Designing a minibinder against a Streptomyces ANTAR domain protein

A binder at this site had to cover a largely helical surface of methionine, leucine, alanine and glycine, interspersed with charged residues. The chemical problem was to bury the nonpolar patches without stranding those charges away from water. The target was an ANTAR domain-containing protein from Streptomyces. Every structure and every statement about binding here came from computation rather than experiment.

Target sequence: MSAATGFVRTSVAEECSQRRAVPPDDAAPAKGEGTADPERELLAARVEELSAEVGQLRQALETRPVIDQARGMVMALAPCDAETAWQVLVRVSQHSNVKLRNVAAALVAGAEGTPVPKPVRKNLAAALHSVRSARG

Starting binder: PVSEEALERFRRRIINLYRLFFPDAPPSDEVVITDEEVRARARLMEEHPEHFRPFGEFAELARALLAQ

In silico complex, binder last:
């Protein structure tokens, strides 16, 4: 009967017949890690968690200059202060359904001549117009 | 005192950024940027250099304008 997850036979059956590589060597066919060392398993999980955190931190460090540069472009275009530029970028991201770092990357590339995708461009124009109207 | 050339270079770079982002229809208010607005943007750029790295020459012009 079943498990609620539907994974059922895949991993557990491995205890008795693993083969899918060798038939009736029932005892310990050939995989050496059927029983994981608990300490090594905890360490492996911790390493994976730390590796993901390092990757996310590296992404944030590399993404921050791009977002900061996009804020500067909005500050120059509106013009507006850095907080308002941040709000413009967030609004563009929300209305275009594009992640904030990808909006920022598109604007930085746009400042270098790469065409800005139409949804980002349209929503940026609307947000800049709104900022200018609020100043007036 | 800031030279007219430096102000015009800042103004032109802002207009060029607009044209790069919106090649089909530059807004009319993009065309007219007063000298005071150029100086305000230069101050923002000098205070936030990391925000203007693709415009590194722009940051150098801002420092020169503000140092006068």
């Amino acid at each position: 009967m079943s498990a609620a997850t539907g994974f059922v036979r895949t991993s557990v059956a491995e205890e008795c017949s693993q083969r899918r590589a060798v038939p009736p060597d029932d005892a310990a066919p050939a995989k050496g890690e059927g029983t994981a060392d608990p300490e090594r398993e905890l360490l492996a999980a911790r390493v994976e968690e730390l590796s993901a955190e390092v990757g996310q931190l590296r992404q944030a460090l590399e993404t921050r200059p791009v977002i900061d540069q996009a804020r500067g472009m909005v500050m120059a275009l509106a013009p507006c202060d850095a907080e308002t530029a941040w709000q413009v970028l967030v609004r563009v991201s929300q209305h275009s359904n594009v992640k904030l770092r990808n909006v920022a990357a598109a604007l930085v590339a746009g400042a270098e001549g790469t065409p800005v995708p139409k949804p980002v461009r349209k929503n940026l124009a609307a947000a800049l117009h709104s900022v200018r109207s609020a100043r007036g | 005192p800031v030279s007219e050339e430096a102000l015009e270079r800042f103004r032109r770079r802002i207009i060029n950024l607009y044209r790069l982002f919106f090649p089909d229809a530059p807004p009319s208010d993009e065309v007219v940027i007063t000298d005071e607005e150029v100086r305000a943007r230069a101050r923002l750029m000098e205070e936030h250099p990391e925000h203007f790295r693709p415009f590194g020459e722009f940051a150098e012009l801002a420092r020169a304008l503000l140092a006068q």

Each design added mutations to the parent, meaning the best binder so far. Target residues are marked as such, and all others belong to the binder.

1. L17F, Y18S and L44V were tried together. In the first helix, Leu17 lay against target Met73, Leu77 and Ala111, and Tyr18 against target Leu77; Leu44, in the second helix, touched target Met75. Predicted binding was reduced, and the complex could not be modelled reliably. Crowding at 17 or lost nonpolar surface at 18 and 44 may have been responsible.

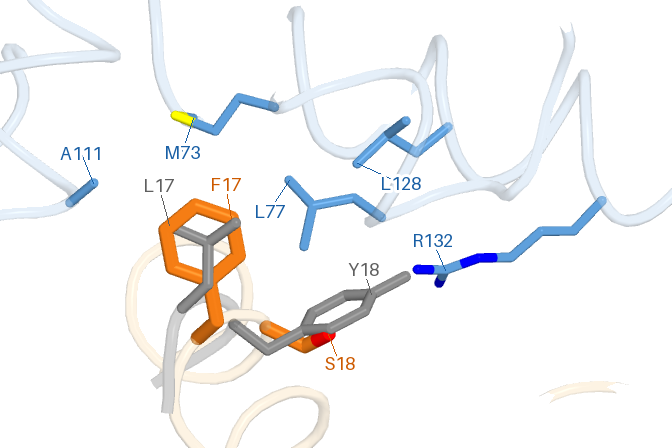
L17F and Y18S near target Met73, Leu77 and Ala111, with old side chains gray, new ones orange and target residues blue. Dashes in these pictures mark polar contacts in a single prediction; the text goes by what most predictions agree on, which may be fewer bonds.

2. F22L altered a loop residue resting on target Arg121, Leu124, Ala125 and Leu128, while M45S altered a second-helix residue that grazed target Ala76. The design scored below the parent, with no dependable pose. Leucine may have fitted that broad patch less well than a flat ring, though M45S could also have contributed.

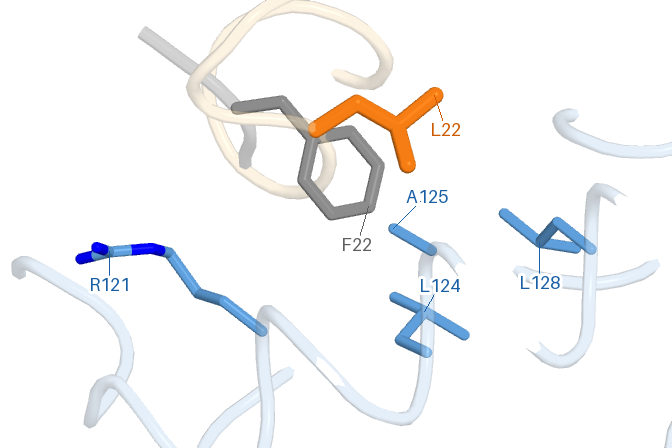
F22L beside target Arg121, Leu124, Ala125 and Leu128.

3. Next came I14V, Y18F and H48D. Ile14, in the first helix, brushed target Ala76 and Leu77, Tyr18 touched target Leu77, and the loop residue His48 met target Met75. Predicted affinity decreased, and the binder's placement was uncertain. The first two mutations were conservative, making a new charge beside methionine a plausible but unproven cause.

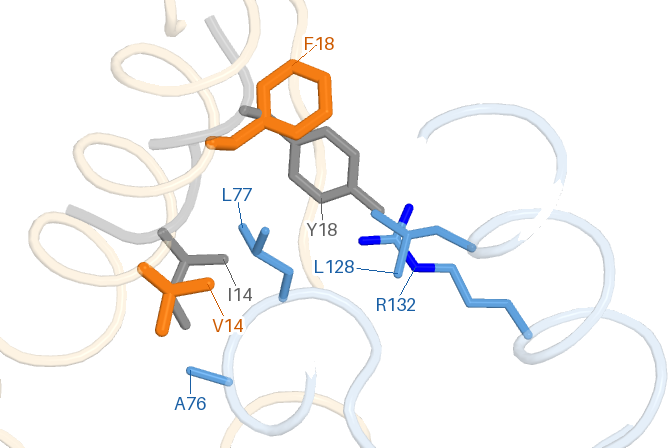
Y18F and I14V near target Ala76 and Leu77.

4. L17D and Y18V replaced the two neighbours that shared target Leu77. The pair was predicted to be deleterious and gave no trustworthy complex. Aspartate is costly to strip of water, so it probably suited this greasy patch poorly, and valine had less reach than tyrosine.

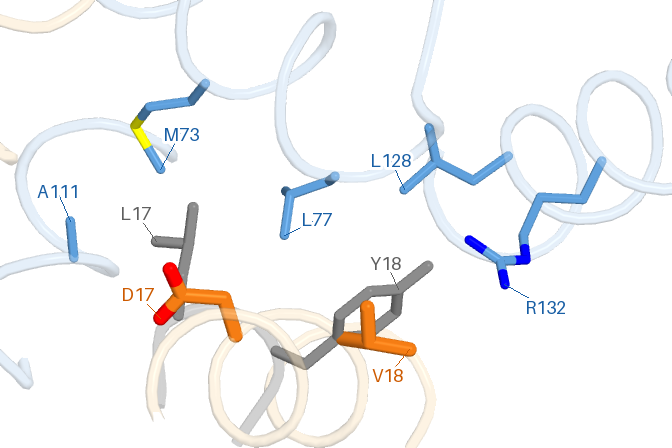
L17D and Y18V near target Met73, Leu77 and Ala111.

5. L17I moved a branch point in the side chain on target Met73, Leu77 and Ala111, and F22Y added a hydroxyl to the ring on target Leu124 and Leu128. This design scored below the parent and lacked a reliable pose. At least one position seemed sensitive to small differences in shape or polarity.

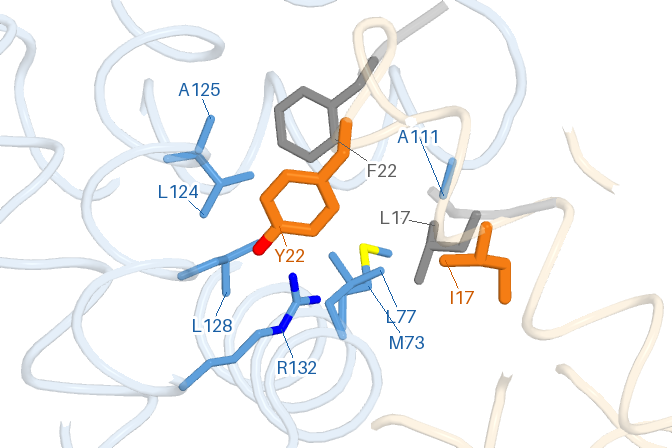
F22Y and L17I, overlaid on the parent's pose, near target Met73, Leu77, Leu124 and Leu128.

6. L20K and F21I changed the end of the first helix. Leu20 touched target Ala111, and Phe21 spanned target Met73, Leu77, Leu107, Gly110, Ala111, Val116 and Leu124. Predicted binding was improved, and this became the parent. Lys20 still lay against target Ala111 and now hydrogen-bonded to its backbone, while Ile21 kept only target Met73, Gly110 and Val116. The new bond or an easier fit for isoleucine could have outweighed the lost contacts.

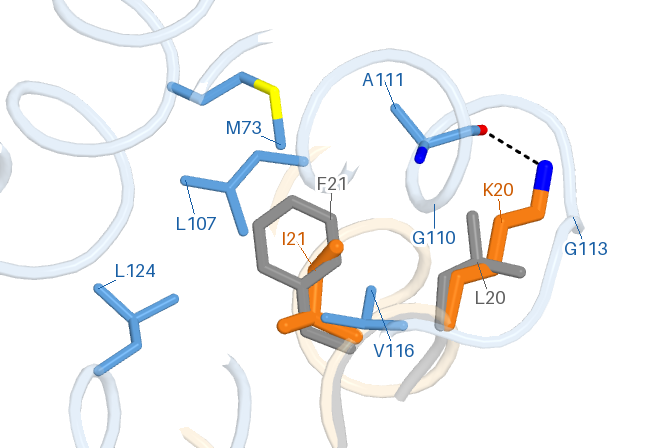
F21I and L20K among target Met73, Gly110, Ala111 and Val116.

7. L17E put an acid in place of the leucine on target Met73, Leu77 and Ala111, and K20A shortened the lysine bonded to target Ala111. Predicted affinity decreased sharply, leaving no credible pose. Burying a charge while removing a hydrogen-bond donor offered a likely explanation.

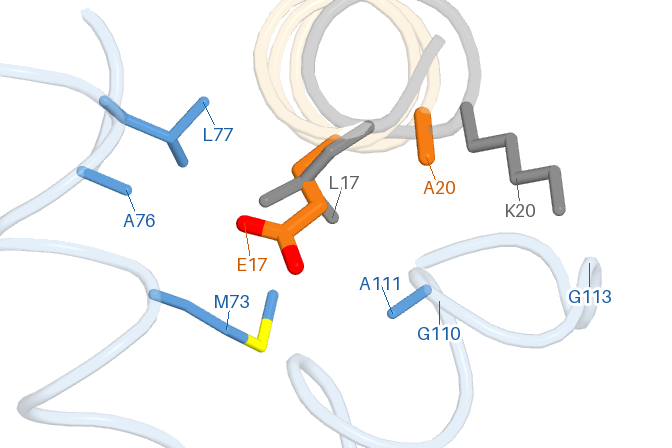
L17E and K20A, overlaid on the parent's pose, near target Met73, Leu77 and Ala111.

8. L44R was paired with F52Y. Leu44 touched target Met75, and the loop residue Phe52 touched target Gly72 and Met75. The design scored above the parent and replaced it. Arg44 reached target Pro79 and Asp81 and hydrogen-bonded to the backbone of target Cys80, whereas Tyr52 made no persistent contact. Nearby, Glu37 gained target Pro79, Met45 settled on target Ala76, and Arg41 shifted from target Pro79 to Ala78. A long, positive side chain plausibly suited this acid-bearing loop, though it was not tested alone.

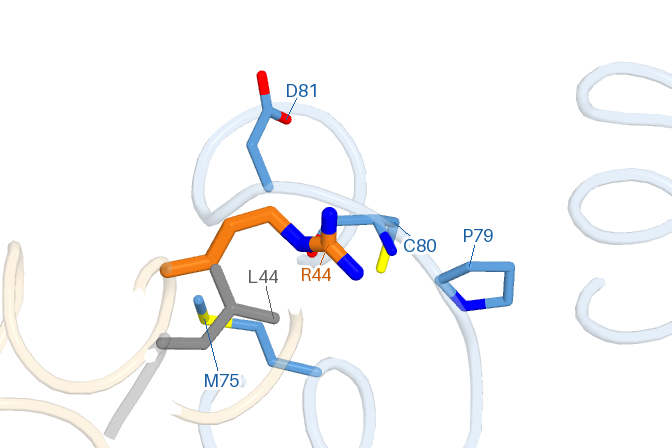
L44R beside target Met75, Pro79, Cys80 and Asp81.

9. This design combined M45Y, E50M and F55N. Met45 lay on target Met75 and Ala76; in the following loop, Glu50 skimmed target Asp68 and Phe55 covered target Gln69, Met73 and Ala111. Predicted binding was greatly reduced, and no convincing complex emerged. Tyrosine may have crowded position 45, or the small, polar asparagine may have left target Met73 uncovered.

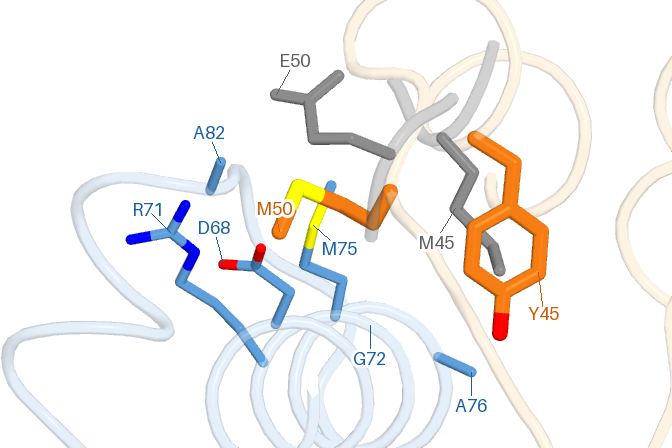
M45Y and E50M near target Asp68, Met75 and Ala76.

10. Y18R and F55L replaced the aromatic rings on target Leu77 and on target Gln69, Met73 and Ala111, respectively. The design scored far below the parent, with its pose unresolved. Charge beside target Leu77 may have been costly, and leucine, like asparagine before it, lacked the broad face of Phe55.

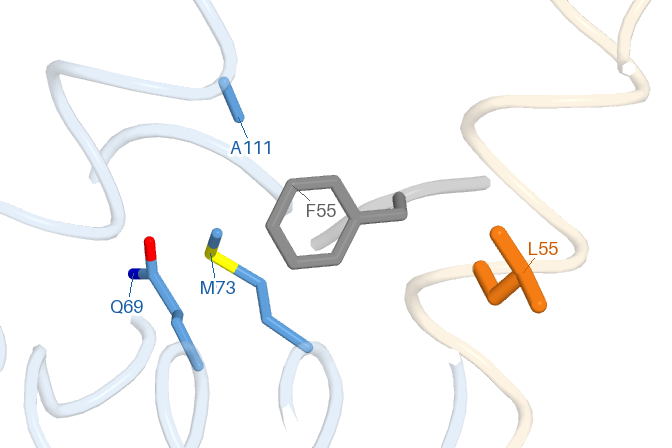
F55L, overlaid on the parent's pose, near target Gln69, Met73 and Ala111.

11. F10L, H51Y and Y52F came together. Neither Phe10, in the first helix, nor Tyr52 had a lasting target contact, and the loop residue His51 only brushed target Asp68, Gln69, Arg71, Gly72 and Ala82. Predicted affinity increased greatly, and all three mutations were carried forward. Tyr51 packed against target Asp68, Arg71, Gly72, Met75 and Ala82 and hydrogen-bonded to target Arg71. The restored Phe52 regained target Gly72, while Leu10 stayed off the interface. Glycine leaves room for rings to approach a helix closely, which probably helped, although the credit could not be divided.

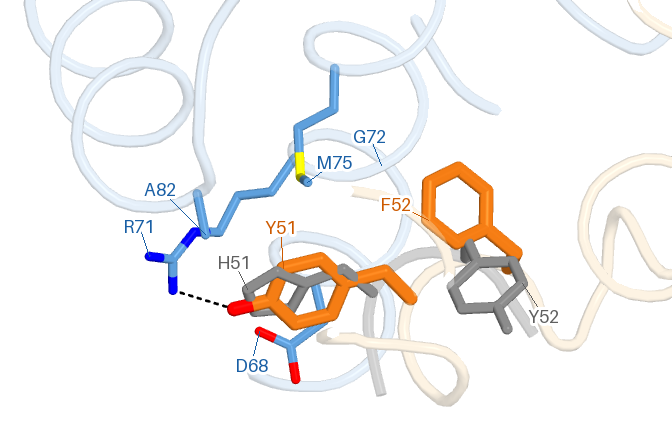
H51Y and Y52F beside target Asp68, Arg71, Gly72, Met75 and Ala82.

12. H48E and E50H changed the same loop, where His48 now rested on target Ala82 and Glu50 had no stable contact. The pair was predicted to be deleterious. Glu48 only grazed target Met75 and Ala82, while His50 reached target Arg64. Arg41, Arg44 and Phe52 gained contacts, but Glu37 lost target Pro79, Tyr51 lost target Gly72, and Phe58, in the third helix, lost target Ala76. As with aspartate earlier, an acid at 48 may have been a poor match for nonpolar neighbours.

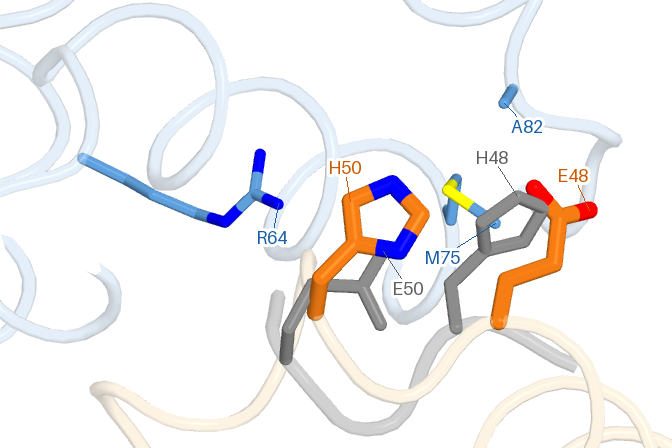
H48E and E50H near target Arg64, Met75 and Ala82.

13. E50H, again replacing a residue with no stable contact, was combined with P54A, at a loop proline touching target Gln69. Predicted binding was reduced. Ala54 kept that contact, His50 just brushed target Asp68, and Glu37 lost target Pro79. These small shifts explained little; losing proline's rigidity or the charge at 50 may have mattered.

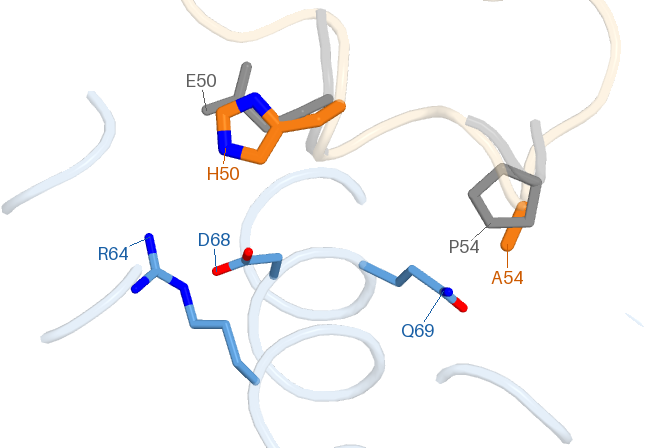
P54A and E50H near target Arg64, Asp68 and Gln69.

14. F22W enlarged the ring on target Arg121, Leu124, Ala125 and Leu128, and E37P replaced a second-helix residue touching target Pro79. Predicted affinity decreased steeply, and the binder could not be placed with confidence. Tryptophan may have overfilled a patch that matched phenylalanine, and proline could have distorted the helix.

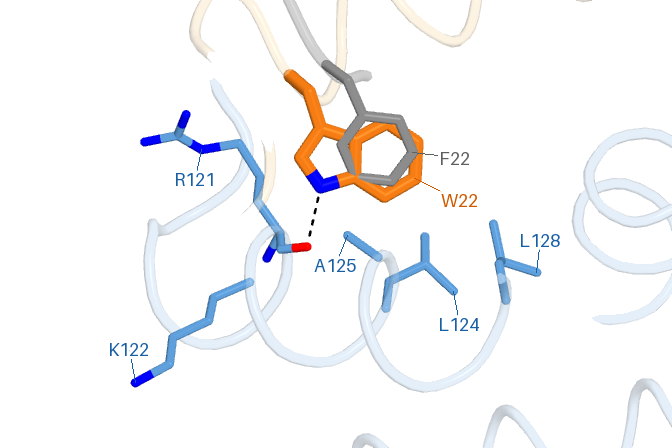
F22W beside target Arg121, Leu124, Ala125 and Leu128.

15. Y18W, R41I and F52L were made together. Tyr18 touched target Leu77, Phe52 touched target Gly72, and Arg41 lay along target Ala76 and Ala78, hydrogen-bonding to the former's backbone. The design scored far below the parent. Trp18 retained target Leu77 and Ile41 touched target Ala76 and Pro79, but the hydrogen bond was gone. Leu52 made no lasting contact, and Glu37 and Phe58 lost theirs. Losing the arginine's bond and the ring at 52 probably loosened the interface.

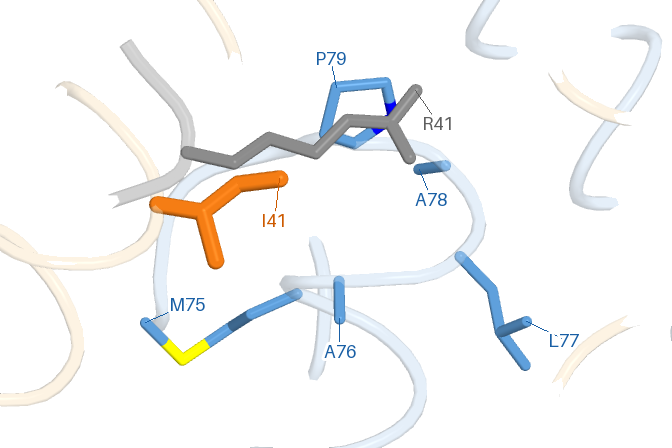
R41I beside target Ala76, Ala78 and Pro79.

16. R44K altered the arginine on target Pro79 and Asp81, and Y51A removed the ring that spanned target Asp68 to Ala82 and bonded to target Arg71. Predicted binding was greatly reduced. Lys44 only skimmed target Met75 and Asp81, and Ala51 scarcely reached target Asp68, Gln69 and Gly72. Glu37 and Phe58 again lost their contacts, while Arg41 and His48 shifted. The missing ring was a likely cause, though lysine also failed to reproduce arginine's packing.

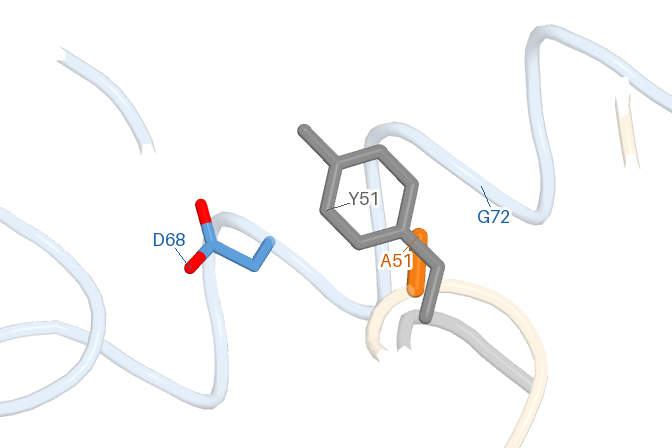
Y51A near target Asp68 and Gly72, with the parent overlaid on the new pose.

Design 11 was the best overall, scoring far above the start with a confidently predicted interface. It carried F10L, L20K, F21I, L44R and H51Y, with position 52 back to phenylalanine.

Final binder: PVSEEALERLRRRIINLYRKIFPDAPPSDEVVITDEEVRARARRMEEHPEYFRPFGEFAELARALLAQ

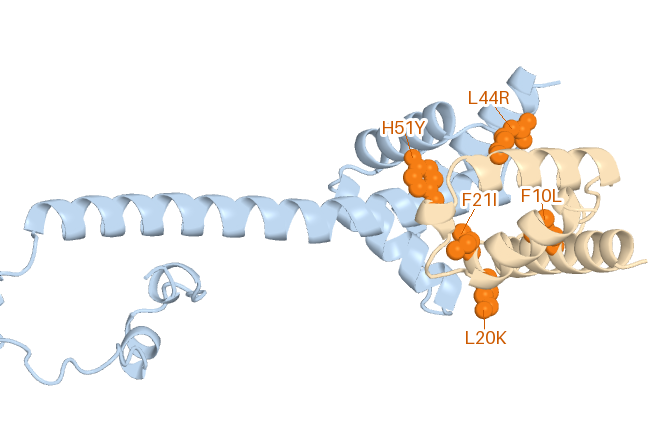
The final complex, with the target pale blue, the binder pale orange and side chains that differ from the start as orange spheres.

The predictions favored a nonpolar core of Leu17, Tyr18, Ile21 and Phe55 over target Met73, Leu77, Gly110, Ala111 and Val116, with Phe22 on target Leu124 and Leu128. They also favored rings beside target Gly72: tyrosine at 51, bonded to target Arg71, and phenylalanine at 52. Around this core they favored long, basic side chains, with Lys20 and Arg41 bonding to the backbone of target Ala111 and Ala76, and Arg44 lying against target Pro79 and Asp81. A salt bridge from Glu30 to target Arg132 was modelled but never tested.

The predictions argued against acids at 17 or 48, shrinking the side chains at 51, 52 or 55, and replacing Leu17, Tyr18 or Phe22 even with similar residues. Because mutations always came in groups, these preferences remained inferences about the individual positions.